Biochemist: The target is an HPt domain-containing protein from Alphaproteobacteria.

Target sequence: MIDWERVAELRSEIGADGFAEVVELFLDEVEAVVMAMGQKPGKLEDEMHFLKGSALNLGFRDFGAQCQKGEKLAAAGQASEVNLAEILNCYGASKEQFMTRLEEFTTAA

Starting minibinder: NSSEELRRLLLEILREALRAFRDFKNPEDRKEIFDYVKSIFLELIKESGSEEAEKYRKVFENFYKFQ

This is the structural model for those sequences.
Amino acid sequence: MIDWERVAELRSEIGADGFAEVVELFLDEVEAVVMAMGQKPGKLEDEMHFLKGSALNLGFRDFGAQCQKGEKLAAAGQASEVNLAEILNCYGASKEQFMTRLEEFTTAA
Amino acid sequence: NSSEELRRLLLEILREALRAFRDFKNPEDRKEIFDYVKSIFLELIKESGSEEAEKYRKVFENFYKFQ
Repeated sequence: MIDWERVAELRSEIGADGFAEVVELFLDEVEAVVMAMGQKPGKLEDEMHFLKGSALNLGFRDFGAQCQKGEKLAAAGQASEVNLAEILNCYGASKEQFMTRLEEFTTAA
Repeated sequence: NSSEELRRLLLEILREALRAFRDFKNPEDRKEIFDYVKSIFLELIKESGSEEAEKYRKVFENFYKFQ
């Protein structure tokens, strides 16, 4: 579900001091899109692309893979085939697992 | 202090870059945004000499790589 090697890499890149703030920034922007996805006509491909890129950067591997699948469907004119409920559920599960262990990463310094 | 102010500026630049990528449809527009934002980070690094600005630039570049 989470690529913990990527999470550790991100923390190393930004440093302990900035890590929590960068994570919060990415999650704020991701959640804004997740909560509104599929509501704007013709925007689903762009929404999925943004979610995929943000997810992979944070190490949300499974959520990112589902967003990539949704992006491909939307790009092929099959936006109605995207399972938004499954994507939302995957995000929620991913965030829960990530936040459970986030304390471990923010206090390791 | 100026270090905290720099960090807030870097976060704001990163947030606006993420929002711009959300709104733009094609790779050419994303590349223009990438080049522009990268130039802002490079200027801040040069002005400040800050390792923190370099770290945020790297985070931004990695974000673009995943797009």

Structural biologist: Every structure and outcome here is a computed prediction, with no measured affinity behind it.

Biochemist: The first step is F24->E, at a binder loop residue with no steady target contact. Is it a predicted upgrade or downgrade?

Structural biologist: A large downgrade, with no reliable bound pose. Contacts don't explain it, though the ring may support the binder's own fold.

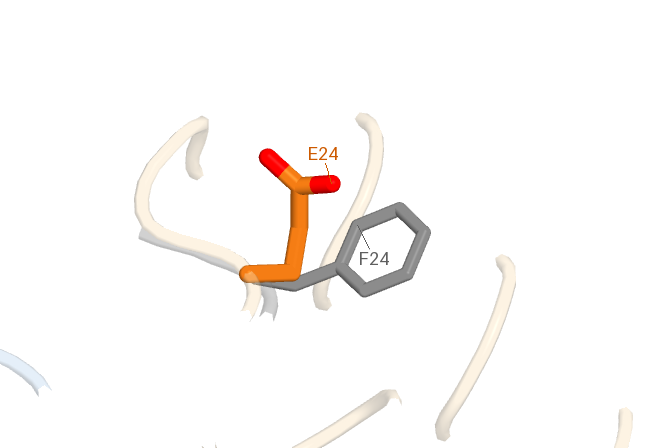
F24->E overlaid on the starting pose, with no target residue close enough to draw; close-ups show old side chains gray, new ones orange and target residues blue. Throughout, dashed lines are the polar contacts of just the one model drawn; a bond that most other predictions lack is treated as absent in the text.

Biochemist: L11, in the binder's helix 1, rests against target E21 and L25. Is L11->K predicted to outperform the starting design?

Structural biologist: No, they perform alike. Lysine gives up L25 but forms a salt bridge with E21, probably an even trade.

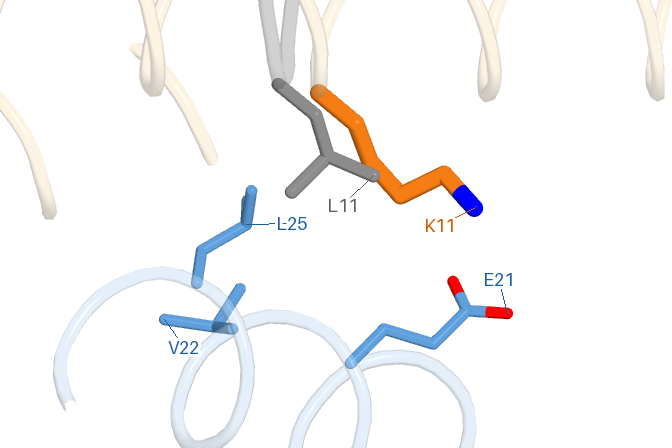
L11->K with target E21, V22 and L25.

Biochemist: In helix 2, binder R30 hydrogen-bonds to target H49. How does predicted binding shift with R30->Y?

Structural biologist: It doesn't. Tyrosine lies against H49 instead, so either kind of contact seems to serve.

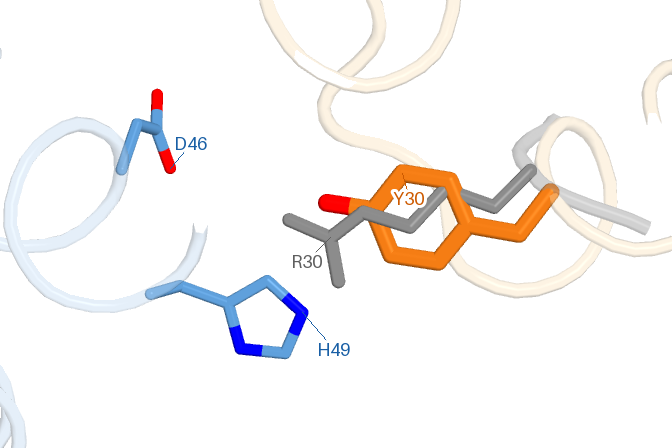
R30->Y with target D46 and H49.

Biochemist: K55, in the binder's helix 3, leans on target E13 and I14. Is K55->M expected to bind worse?

Structural biologist: Yes, far worse, and the complex has no dependable pose. Methionine is similarly long but neutral, so positive charge near the acidic E13 may matter.

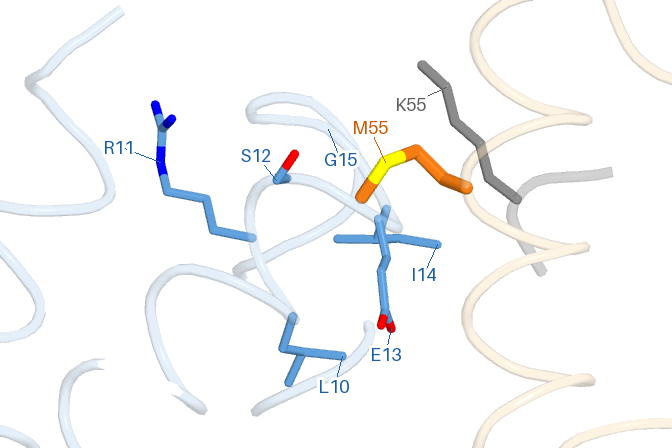
K55->M overlaid on the starting pose, with target residues L10 through G15.

Biochemist: The binder's terminal Q67 makes a backbone hydrogen bond with target H49. Is Q67->N a predicted upgrade or downgrade?

Structural biologist: Neither; a sideways move. Asparagine keeps that bond and adds another, plus packing, with H49. Extra contacts may be worth little at a mobile chain end.

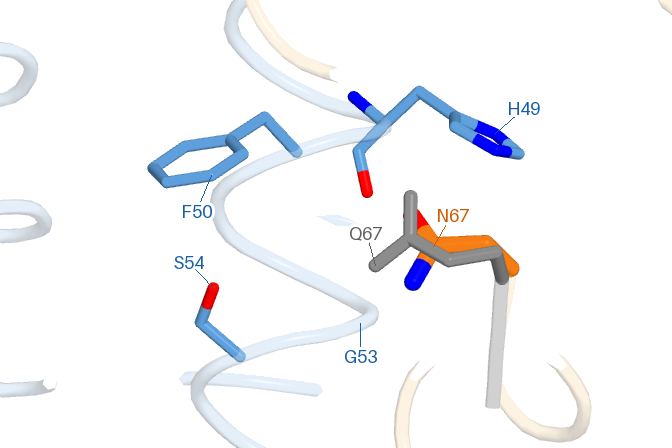
Q67->N with target H49, F50, G53 and S54.

Biochemist: Binder F66, in helix 3, sits against target R6, G53, L56 and N57. Does F66->W outperform it in the prediction?

Structural biologist: No, they perform alike. Tryptophan loses R6 but keeps the other three, suggesting room for a larger ring.

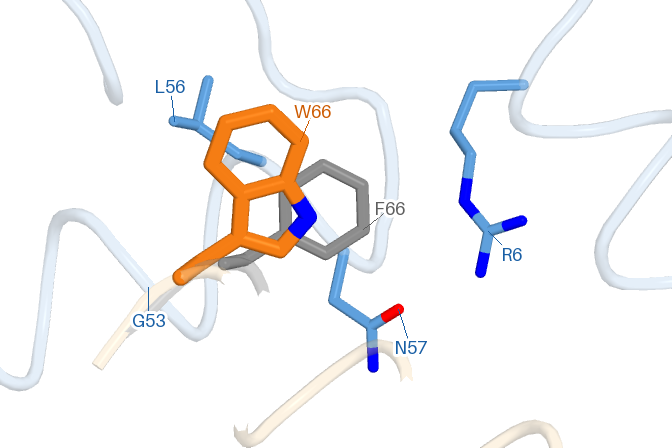
F66->W with target R6, G53, L56 and N57.

Biochemist: On the same helix, F63 contacts target F26, F50 and S54. How does modelled binding shift with F63->P?

Structural biologist: Downward. Proline replaces those contacts with a backbone hydrogen bond to target N57. Binder N62 loses its bond to target E13, although binder F21 and V59 gain packing. Proline probably distorts the helix.

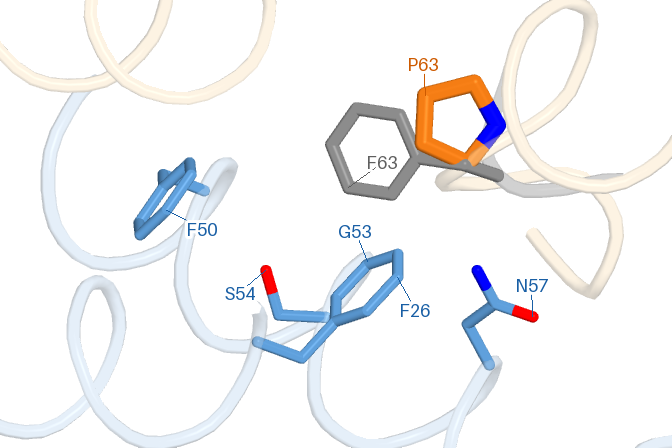
F63->P with target F26, F50, G53, S54 and N57.

Biochemist: The binder's loop residue K25 touches target D46 and lies near target K43. Is K25->N predicted to bind worse?

Structural biologist: No, better, and this variant becomes the current lead. Asparagine still touches D46, and the likely benefit is removing repulsion between the two lysines.

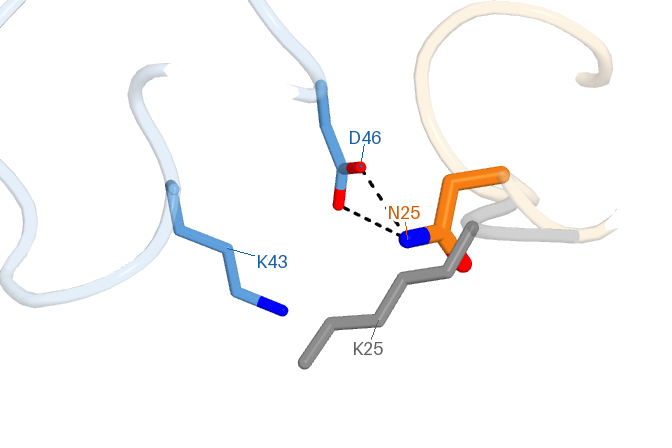
K25->N with target K43 and D46.

Biochemist: In that lead, binder F66 covers target G53, L56 and N57. Is F66->Y a predicted upgrade or downgrade?

Structural biologist: Neither. Tyrosine covers the same residues. All three aromatics seem to supply the flat face that suits a surface around glycine.

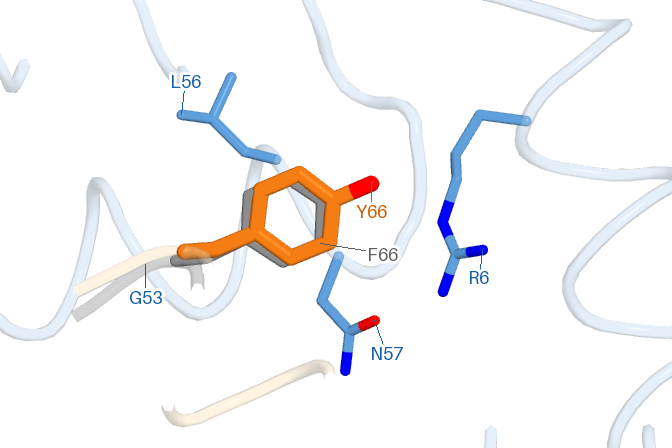
F66->Y with target R6, G53, L56 and N57.

Biochemist: Binder F63 now rests only on target S54. Is F63->N expected to outperform the current lead?

Structural biologist: No, they perform alike. Asparagine touches target F26 instead, while binder R30 and Q67 gain contacts with target H49. Those may compensate, or the ring may contribute little in this pose.

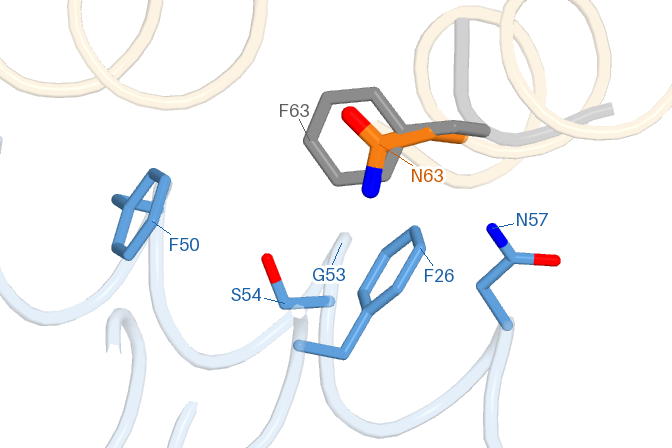
F63->N with target F26, F50, G53, S54 and N57.

Biochemist: And with F63->L replacing that same ring, how does predicted binding shift?

Structural biologist: It stays level. Leucine also trades target S54 for F26, with small changes elsewhere. Since both polar and greasy replacements are tolerated, proline's penalty looks more like a backbone problem.

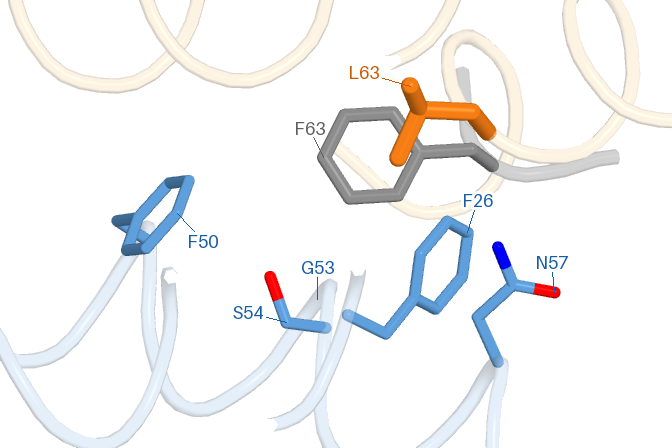
F63->L with target F26, F50, G53, S54 and N57.

Biochemist: Binder N62, in helix 3, hydrogen-bonds to target E13. Is N62->Y computed to bind worse than the current lead?

Structural biologist: No, they're comparable. Tyrosine drops that bond and settles against target R6 and N57, which plausibly offsets the loss.

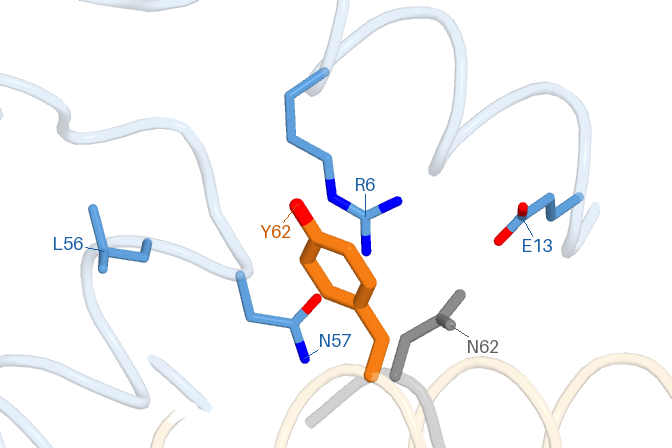
N62->Y with target R6, E13, L56 and N57.

Biochemist: In helix 1, binder R15 lies along target L25. Is R15->W a predicted upgrade or downgrade?

Structural biologist: A large downgrade, even though tryptophan touches both L25 and E29. Arginine forms salt bridges with target D28 and E29 in the starting design, so a bulky neutral ring probably suits this acidic patch poorly.

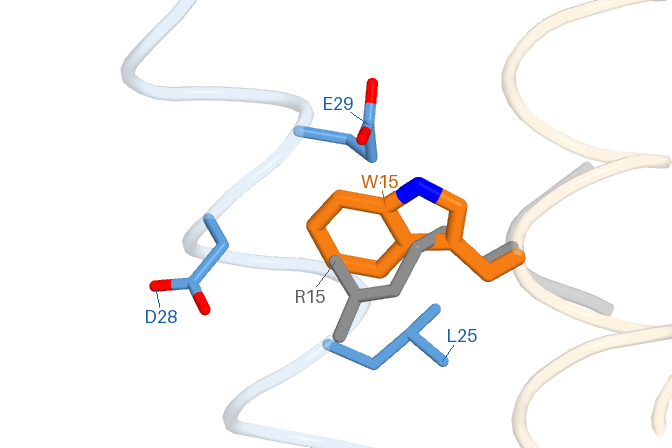
R15->W with target L25, D28 and E29.

Biochemist: Binder K55 still contacts target E13 and I14. Is K55->R predicted to outperform the current lead?

Structural biologist: Yes, and it becomes the lead, carrying K25->N along. Arginine touches only I14, while binder V59 picks up target E13 and binder F66 regains target R6. Helix 3 may seat better. Together with methionine's result, this suggests charge matters, although no salt bridge appears.

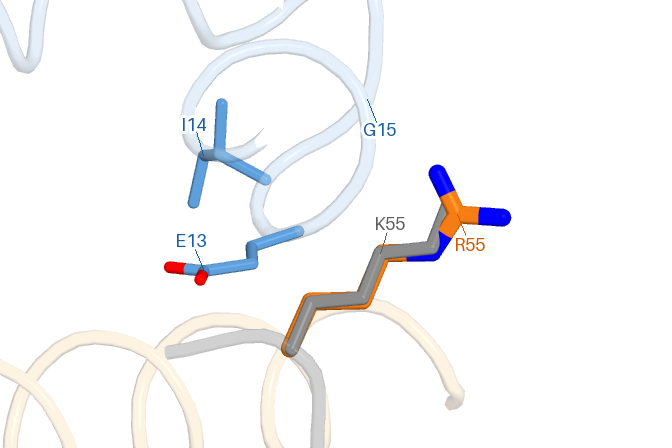
K55->R with target E13, I14 and G15.

Biochemist: Binder N62 retains its hydrogen bond to target E13. How does expected binding shift with N62->S?

Structural biologist: Downward, although serine bonds to both E13 and R6 of the target. Binder R7 and L11 gain contacts, but V59 loses target F26. The contacts don't settle the cause. Since tyrosine is tolerated, serine may be too small.

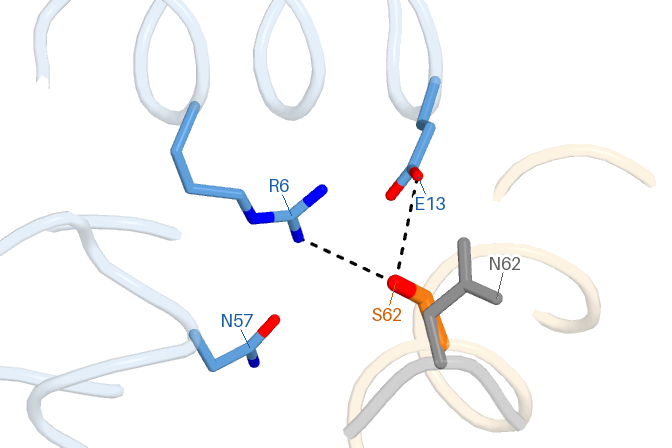
N62->S with target R6, E13 and N57.

Biochemist: In the current lead, binder F63 contacts target S54 and N57. Is F63->Y predicted to bind worse?

Structural biologist: No, better, so it joins the lead. Tyrosine keeps both contacts, reaches target F26 and hydrogen-bonds to S54. Asparagine and leucine also reach F26, without benefit in the earlier lead, so the likely advantage is pairing a ring with a hydroxyl.

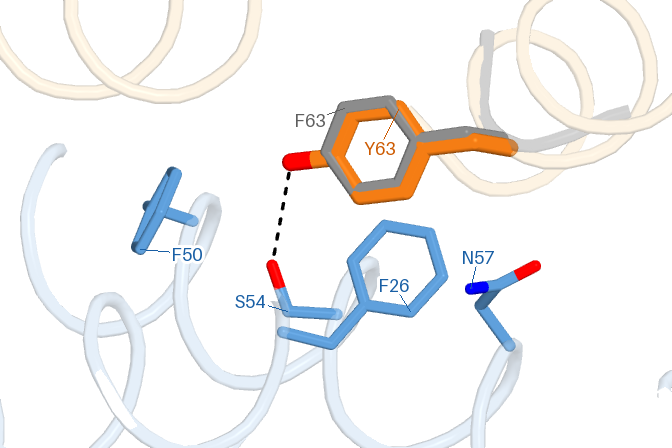
F63->Y with target F26, F50, S54 and N57.

Biochemist: Binder F21, in helix 1, now meets target F50. Is F21->E a predicted upgrade or downgrade?

Structural biologist: A large downgrade. Glutamate holds no steady target contact, and contacts from binder L18, N25 and V59 rearrange. A charged group is presumably a poor partner for F50's ring, and it may also disturb the binder's core.

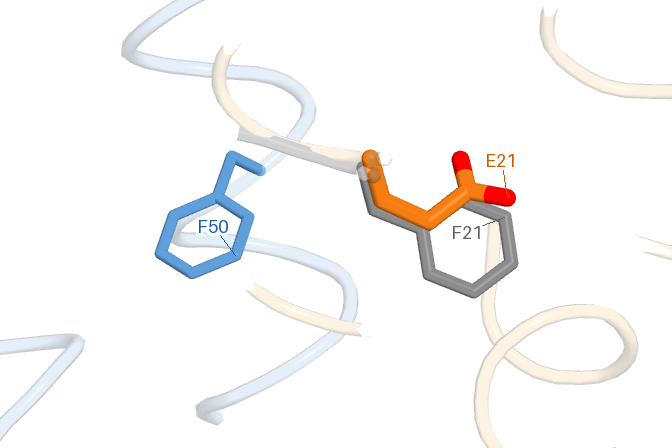
F21->E with target F50.

Biochemist: Which design comes out best overall?

Structural biologist: The one with K25->N + K55->R + F63->Y. It is predicted to bind far better than the start, with a confidently modelled interface.

Its sequence is: NSSEELRRLLLEILREALRAFRDFNNPEDRKEIFDYVKSIFLELIKESGSEEAERYRKVFENYYKFQ

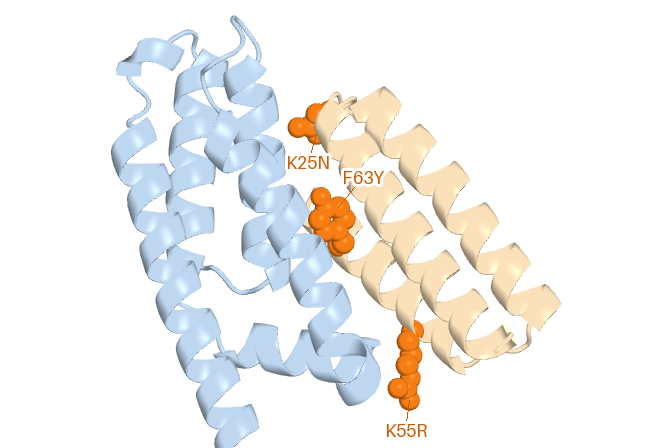
The final complex, with the target pale blue, the binder pale orange and the side chains that differ from the start as orange spheres.

Biochemist: What does this target want from a binder?

Structural biologist: The predictions favor hydrophobic packing bordered by positive charge. On helix 1, binder L11, L14 and L18 cover target L25 and F26, and F21 meets target F50. Binder R7, R15, R19 and R22 form salt bridges along the target's acidic D17, E21, D28 and E29. Of those arginines, only R15 is probed by mutation.

On helix 3, binder R55, Y56 and V59 gather around target I14. The favored side chains are arginine at 55, tyrosine at 63 to bond with target S54, and an aromatic at 66 over target G53. In the loop, neutral asparagine at 25 suits the spot near target K43. Binder positions 11, 30 and 67 tolerate the alternatives tried.

The predictions argue against glutamate in place of binder F21 or F24, neutral hydrophobic residues at 15 or 55, serine at 62 and proline at 63. They also show that extra contacts alone need not improve expected binding.